The binder covers a patch on a stress responsive protein from Bacillota where two helical stretches lead, through a short turn, into a β-strand. The helices offer a mix of charged side chains and small residues that leave flat, open surface, while the strand offers backbone groups for hydrogen bonding. All of the structures and binding outcomes described here come from computation, and none has been measured.

The target sequence is: MIRHVVCFRFKESEKSALGAAKELLLSMDGKVPSAKKIAVHLDELKSARSFDLMLEVWLEDFAALEEYQRDAYHAGTVKPFMHEKGETSVSMDFTE

The binder is a nanobody of 121 residues, and it starts as: QVQLVESGGGLVQAGGSLRLSCAASGFTVSGRDFAWYRQAPGKEREWVAAILAIRDVTRYADSVKGRFTISRDNAKNTVYLQMNSLKPEDTAVYYCNVDVVDRSGITYFYWGQGTQVTVSA

Structure prediction before any mutation:
Amino acid sequence: MIRHVVCFRFKESEKSALGAAKELLLSMDGKVPSAKKIAVHLDELKSARSFDLMLEVWLEDFAALEEYQRDAYHAGTVKPFMHEKGETSVSMDFTE
Amino acid sequence: QVQLVESGGGLVQAGGSLRLSCAASGFTVSGRDFAWYRQAPGKEREWVAAILAIRDVTRYADSVKGRFTISRDNAKNTVYLQMNSLKPEDTAVYYCNVDVVDRSGITYFYWGQGTQVTVSA
């Protein structure tokens, strides 16, 4: 099983949307078949180097990660929202 | 400087066709996720189509499937949206969006300024 982790920083003008972003990301559970588990956390420290939101997605393997990335709900609903609100992101992918 | 410039919008009658261009500068379009969005008057911005870095897989909103085609031309550093069988409901400002990863591995989300498409009955 692999873990796909993404940290997002939102535009300053869009930080009020972090709660809605969390709910939208969690909504992928049950709608994106390749996503076995989803966790979303908002940053509490708010340091100069902090991101705003962390997404974790559990996937069977790297082939499932490709299916996740191509998924119609992910590509058509979730990603557009995150791209409109987000300024930057970073990611990490690993086997557990 | 990363820039996206949309062009090719205009006025067209229902049933007609347009090709939108998203010309990129400051980075290469090869191997990157691009998407087209649109915003009609009084409506929220909606996703239209995407071309993904992974094997240039394409995805479309249900409302445009079979009528619109997204494509990438690496030689011209441009992404296109071919819009056929246009309907008045397709009237909107069309935007392109890209993910760009810098040398430090940070992904940035860039938007173009938009191009107006108007479809008359």
């Amino acid at each position: 099983m692999i873990r796909h982790v993404v940290c997002f920083r939102f535009k300053e003008s869009e930080k009020s949307a972090l709660g809605a972003a969390k709910e939208l990301l969690l909504s992928m559970d049950g709608k994106v078949p390749s996503a076995k588990k989803i966790a979303v956390h908002l940053d509490e420290l708010k340091s100069a180097r902090s991101f705003d939101l962390m997404l974790e997605v559990w996937l069977e393997d790297f082939a499932a990660l490709e299916e996740y990335q191509r998924d119609a709900y992910h590509a058509g609903t979730v990603k557009p929202f995150m791209h409109e609100k987000g300024e930057t992101s970073v990611s990490m992918d690993f086997t557990e | 400087q990363v820039q996206l410039v949309e062009s090719g919008g205009g006025l067209v009658q229902a049933g007609g066709s347009l090709r939108l261009s998203c010309a990129a500068s400051g980075f290469t379009v090869s191997g990157r996720d691009f998407a087209w969005y649109r915003q009609a008057p009084g409506k929220e911005r909606e996703w239209v189509a995407a071309i993904l870095a992974i094997r240039d897989v394409t995805r479309y909103a249900d409302s445009v499937k079979g009528r619109f085609t997204i494509s990438r031309d690496n030689a011209k550093n441009t992404v296109y949206l071919q819009m056929n069988s246009l309907k008045p409901e397709d009237t909107a400002v069309y935007y392109c969006n890209v993910d760009v990863v810098d040398r430090s591995g940070i992904t940035y989300f860039y938007w173009g300024q938009g191009t107006q498409v108007t479809v008359s009955a």

Residues are numbered sequentially along each chain, with no antibody numbering scheme. In the starting model, the binder's CDR2 lies over target residues E66, Q69 and R70. Framework residues Y37, W47 and W111 cover the helical surface from target A75 to E84, and binder D33 and D99 both form salt bridges with target K79. CDR3 runs alongside the target strand at T88 and S89. Each step makes one change to the parent, meaning the best design so far, and is judged against it.

Step 1, V57A, leaves predicted binding about where it was. Valine at this CDR2 position rests against target R70, and alanine still reaches the same residue. The two methyl groups that are removed appear to contribute little, so a small side chain seems sufficient here. With no gain, the parent keeps its valine.

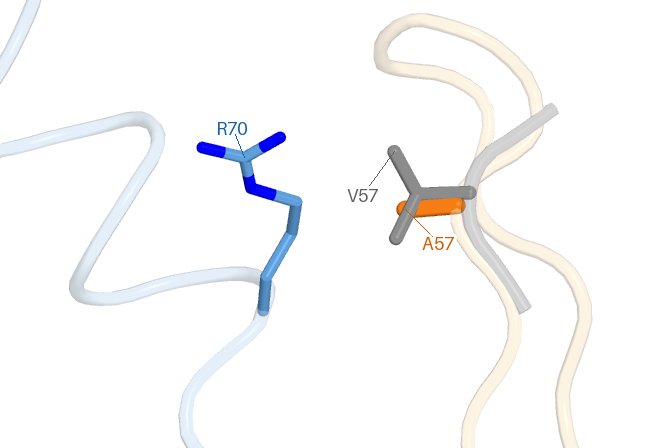
V57A beside target R70, with the old side chain in gray, the new one in orange and the target's residues in blue. Dashes in these pictures mark polar contacts in a single prediction; the description keeps to bonds found in a majority of the models.

Step 2, Y108P, is predicted to weaken binding sharply. The CDR3 tyrosine lies against target T88, but with proline the complex cannot be modelled reliably, so there are no new contacts to compare. Proline removes the aromatic ring, lacks a backbone NH and restricts the shape of the chain. Any of these could matter next to binder T107, whose backbone pairs with the target strand. The change is dropped.

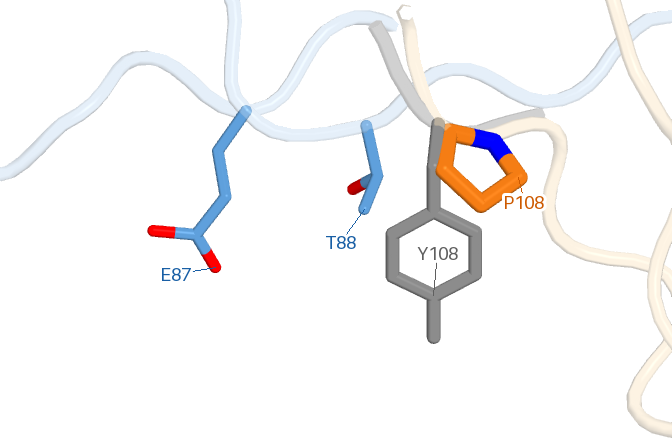
Y108P, shown with target E87 and T88.

Step 3 makes I54T, and predicted binding is essentially unchanged. Isoleucine in CDR2 touches target E66 and Q69, whereas the smaller, more polar threonine keeps only E66. This suggests that the contact with Q69 is dispensable, and that a hydroxyl group brings no net benefit among these polar neighbours. Isoleucine stays in the parent.

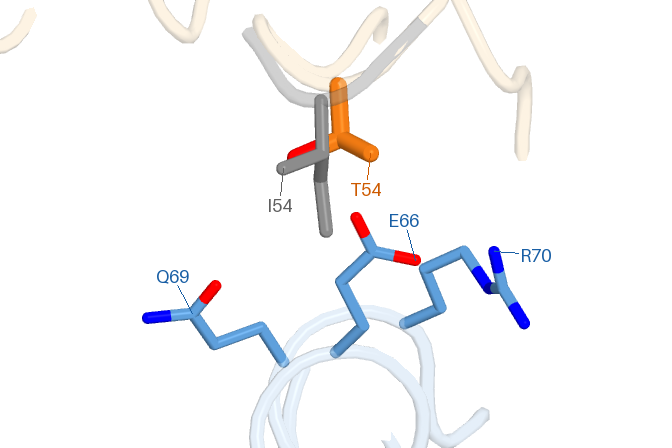
I54T near target E66, Q69 and R70.

In step 4, T107V has no appreciable effect on predicted binding. This CDR3 residue hydrogen-bonds to target S89 backbone to backbone, and valine preserves that bond. Valine has nearly the shape of threonine, with a methyl in place of the hydroxyl, so the hydroxyl seems unnecessary. Elsewhere, binder R59 stops leaning on target R70 at no evident cost. The change is not kept.

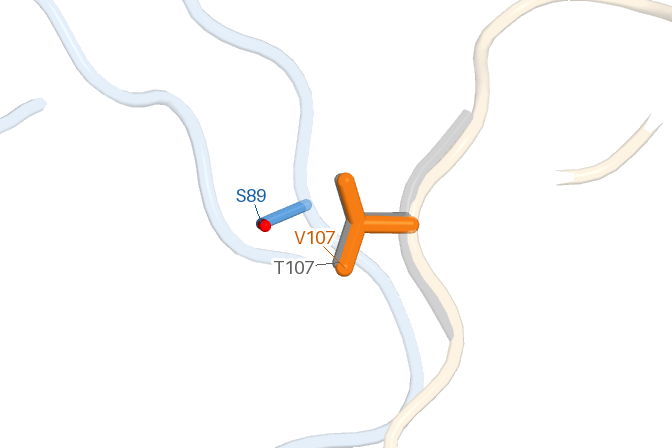
T107V next to target S89.

Step 5, D99Y, is predicted to weaken binding. The CDR3 aspartate forms a salt bridge with target K79 and a hydrogen bond with target H83. Tyrosine loses both and simply rests against H83, while binder T107 picks up some contact with target S89. The likely lesson is that added surface contact does not replace a carboxylate placed where it can serve a lysine and a histidine at once. The aspartate is retained.

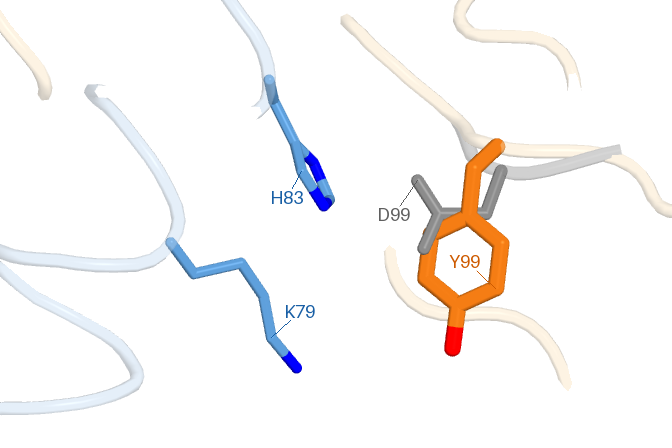
D99Y with target K79 and H83.

With T107Y in step 6, predicted binding weakens. The backbone hydrogen bond to target S89 survives, and the tyrosine adds contact with that serine, so the contacts alone do not explain the loss. One possibility is that threonine and valine, both branched at the β-carbon, favor the extended backbone needed here, while a large ring is harder to accommodate. The parent stays as it is.

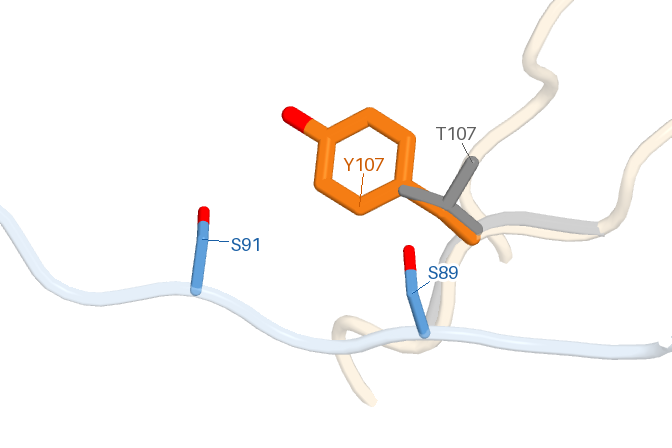
T107Y alongside target S89 and S91.

Step 7, Y108F, neither strengthens nor weakens predicted binding to any clear degree. Phenylalanine sits against target T88 just as tyrosine does, which implies that the tyrosine hydroxyl does little at this interface. Binder R59 again eases away from target R70 without an apparent penalty. The change is not carried forward.

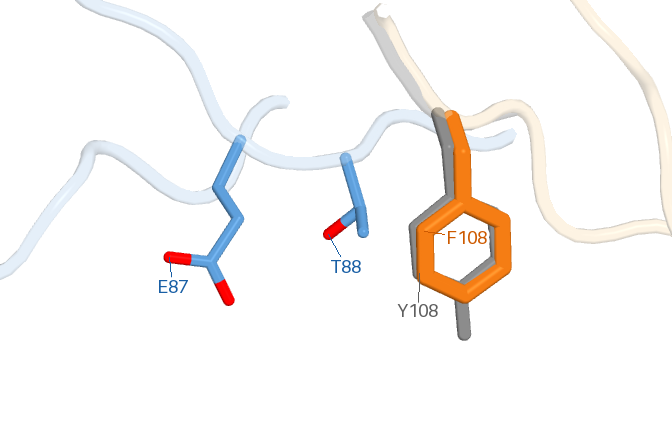
Y108F, drawn with target E87 and T88.

Step 8 introduces T107H, which is predicted to weaken binding. Like tyrosine, histidine keeps the backbone bond to target S89 and adds contact with it. Binder R59 also shifts its side-chain contact from target R70 to A72. No lost hydrogen bond accounts for the result, but the pattern at position 107 is consistent: both rings fare worse than the two compact, branched residues. Threonine remains.

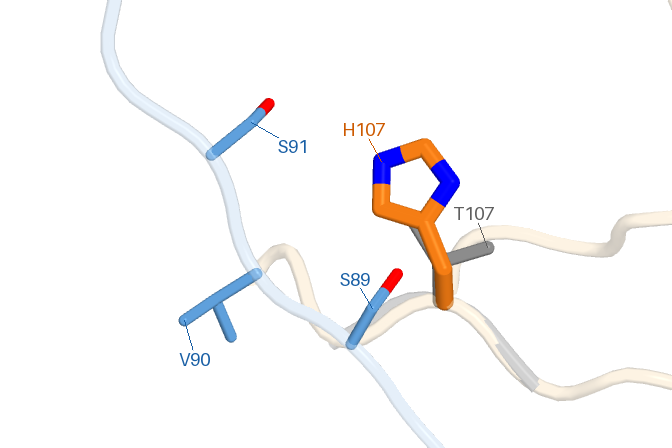
T107H with target S89, V90 and S91.

For L52F, in step 9, predicted binding holds about level. Leucine and phenylalanine both lie against target R70, whose side chain has a hydrocarbon stem that can suit either. Two framework contacts appear as well: binder Y37 hydrogen-bonds to the backbone of target A75, and binder W111 meets target P80. These additions bring no net gain, a reminder that a new contact need not improve a design. The parent keeps leucine.

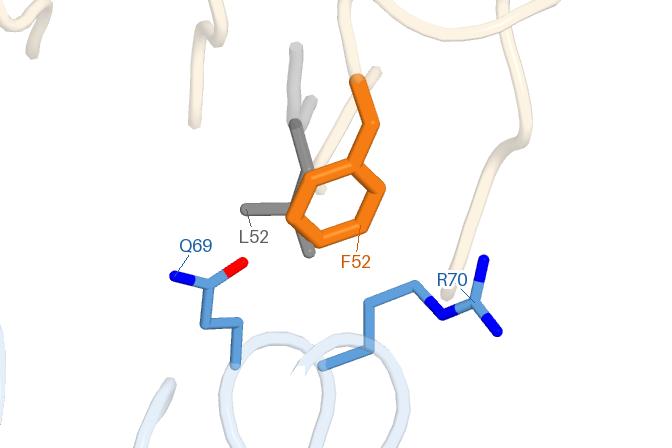
L52F near target Q69 and R70.

Step 10, G105I, is predicted to weaken binding severely. The CDR3 glycine only grazes target S89 and V90, and the isoleucine variant yields no trustworthy placement on the target. With so little direct contact to lose, the cause probably lies in the loop itself. Glycine can adopt backbone angles that isoleucine cannot, and it may let CDR3 turn into line with the target strand, although simple crowding is also possible. Glycine stays.

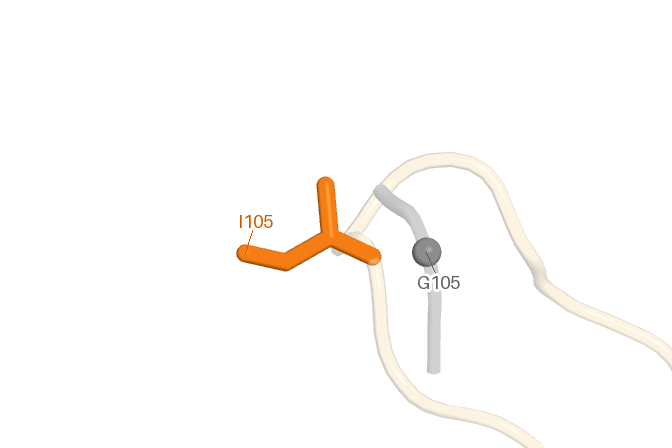
G105I, with no target residue close enough to be drawn.

Step 11, I54V, is predicted to strengthen binding. Valine keeps the contact with target E66 and trades Q69 for R70. Binder R59 moves its side-chain contact from target R70 to A72, and framework R45 comes near target K11, a pairing of like charges that is unlikely to help. A side chain shorter by one carbon may let CDR2 settle more closely over E66 and R70. Threonine is similar in size but gives no gain, so nonpolar character probably matters too. The I54V design becomes the parent.

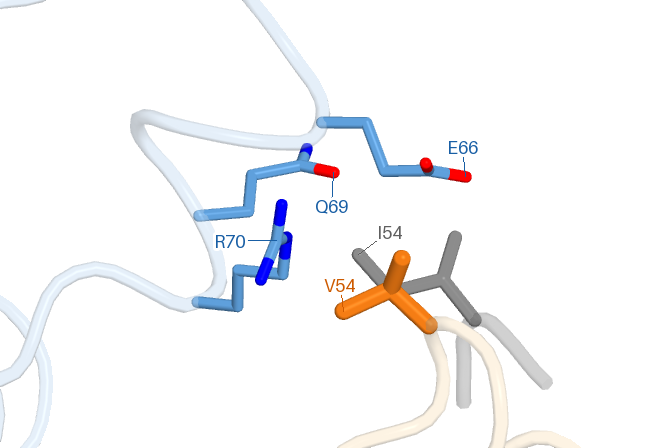
I54V among target E66, Q69 and R70.

In step 12, F109H causes a steep fall in predicted binding. This CDR3 phenylalanine nestles among target F8, H83, G86, E87 and T88, where the helix turns into the strand. With histidine, the model gives no dependable arrangement of the complex. The site appears to need a nonpolar ring, and a smaller, polar imidazole would fill it less well while bringing nitrogens that need hydrogen-bond partners. The change is discarded.

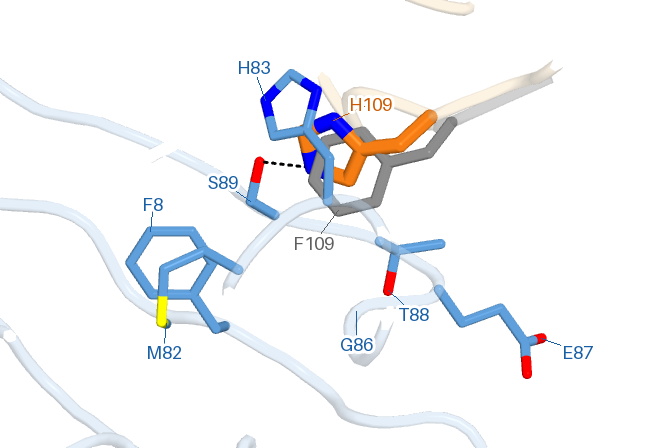
F109H surrounded by target F8, M82, H83, G86, E87, T88 and S89.

Step 13 makes I106K, and predicted binding weakens greatly. Isoleucine in CDR3 lies against target T88, while lysine touches V90 and brings its positive charge close to target R9. The effects reach CDR2, where binder V54 loses target R70 and binder R59 loses target A72. In the framework, W47 gains contact with target A75 and R45 moves away from target K11. Charge repulsion and the loss of a branched hydrophobic contact are both plausible causes, and this step cannot separate them. Isoleucine is kept.

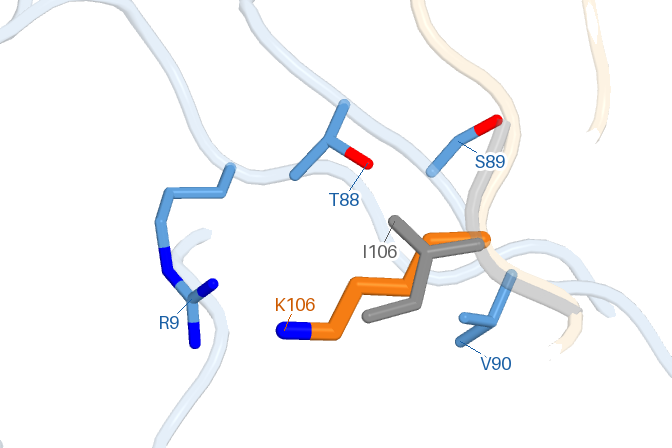
I106K with target R9, T88, S89 and V90.

Step 14, V54Y, is predicted to weaken binding by a wide margin. Tyrosine touches target R70 and hydrogen-bonds to it, but gives up valine's contact with target E66. The neighbouring binder residue R55 loses its salt bridge to E66. Two like-charge approaches also disappear, binder R55 with target R70 and binder R45 with target K11, yet this does not rescue the design. The large ring probably displaces CDR2 from E66. Valine remains in the parent.

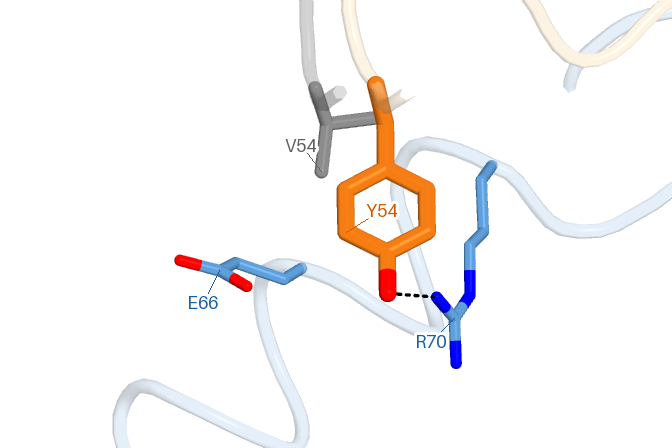
V54Y beside target E66 and R70.

With Y108H in step 15, predicted binding strengthens. Histidine rests against target T88, as tyrosine does, and the adjacent binder F109 gains a backbone-to-backbone hydrogen bond with target E87. This extends the pairing already made between binder T107 and target S89. Since phenylalanine makes no difference in the earlier parent, the benefit may come from the smaller or more polar ring letting the two backbones draw together. The change is kept, and the parent now carries I54V+Y108H.

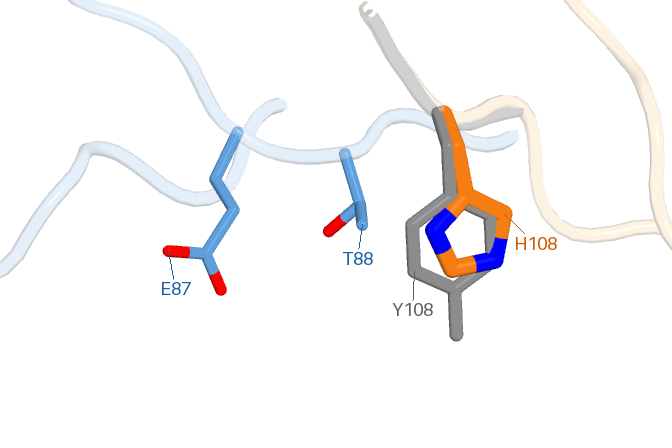
Y108H next to target E87 and T88.

Step 16 applies V54Y to this new parent, and it is predicted to weaken binding heavily. Where valine touches target E66 and R70, tyrosine holds no stable contact with the target. Binder R45 also loses its contact and salt bridge with target E84 and is no longer near target K11, which suggests that the binder as a whole has shifted. The modelled details differ from step 14, but both results point to a position that is poorly suited to a bulky ring. The change is rejected.

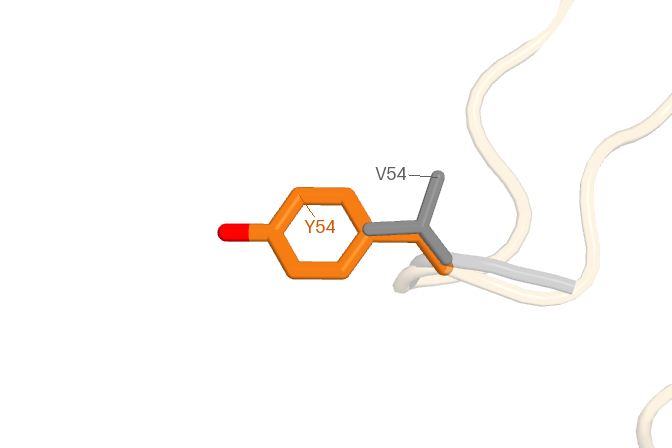
V54Y, with the old binder superimposed on the new pose and no target residue near enough to be drawn.

The best design is I54V+Y108H, which is predicted to bind far more strongly than the starting nanobody and has a confidently modelled interface. Its sequence is: QVQLVESGGGLVQAGGSLRLSCAASGFTVSGRDFAWYRQAPGKEREWVAAILAVRDVTRYADSVKGRFTISRDNAKNTVYLQMNSLKPEDTAVYYCNVDVVDRSGITHFYWGQGTQVTVSA

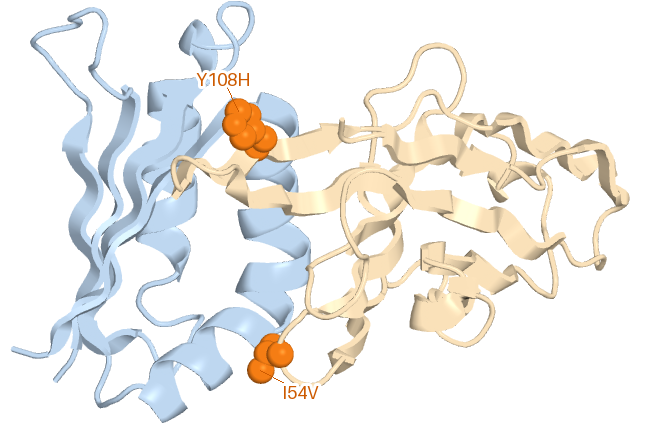
The whole final complex, with the target in pale blue, the binder in pale orange and the side chains that differ from the start as orange spheres.

Along the target strand, the predictions favor a CDR3 that pairs backbone to backbone, through binder positions 107 and 109 with target S89 and E87. They favor glycine at 105, a hydrophobic residue such as isoleucine at 106 over target T88 and V90, and threonine or valine at 107. Histidine is the best of the rings tried at 108, while 109 is best left as phenylalanine, in the site between target F8 and H83.

On the helices, the predictions favor aspartate at binder position 99 to engage target K79 and H83, and a small nonpolar valine at 54 over target E66 and R70. Binder positions 52 and 57 are more forgiving. The final model also has salt bridges from binder D33, R45 and R55 to target K79, E84 and E66, and binder Y37 and W47 cover target P80, though none of these positions is tested directly. The changes to avoid, on these predictions, are tyrosine at 54 or 99, a bulky replacement for glycine at 105, a positive charge at 106 near target R9, rings at 107, proline at 108 and a polar ring at 109.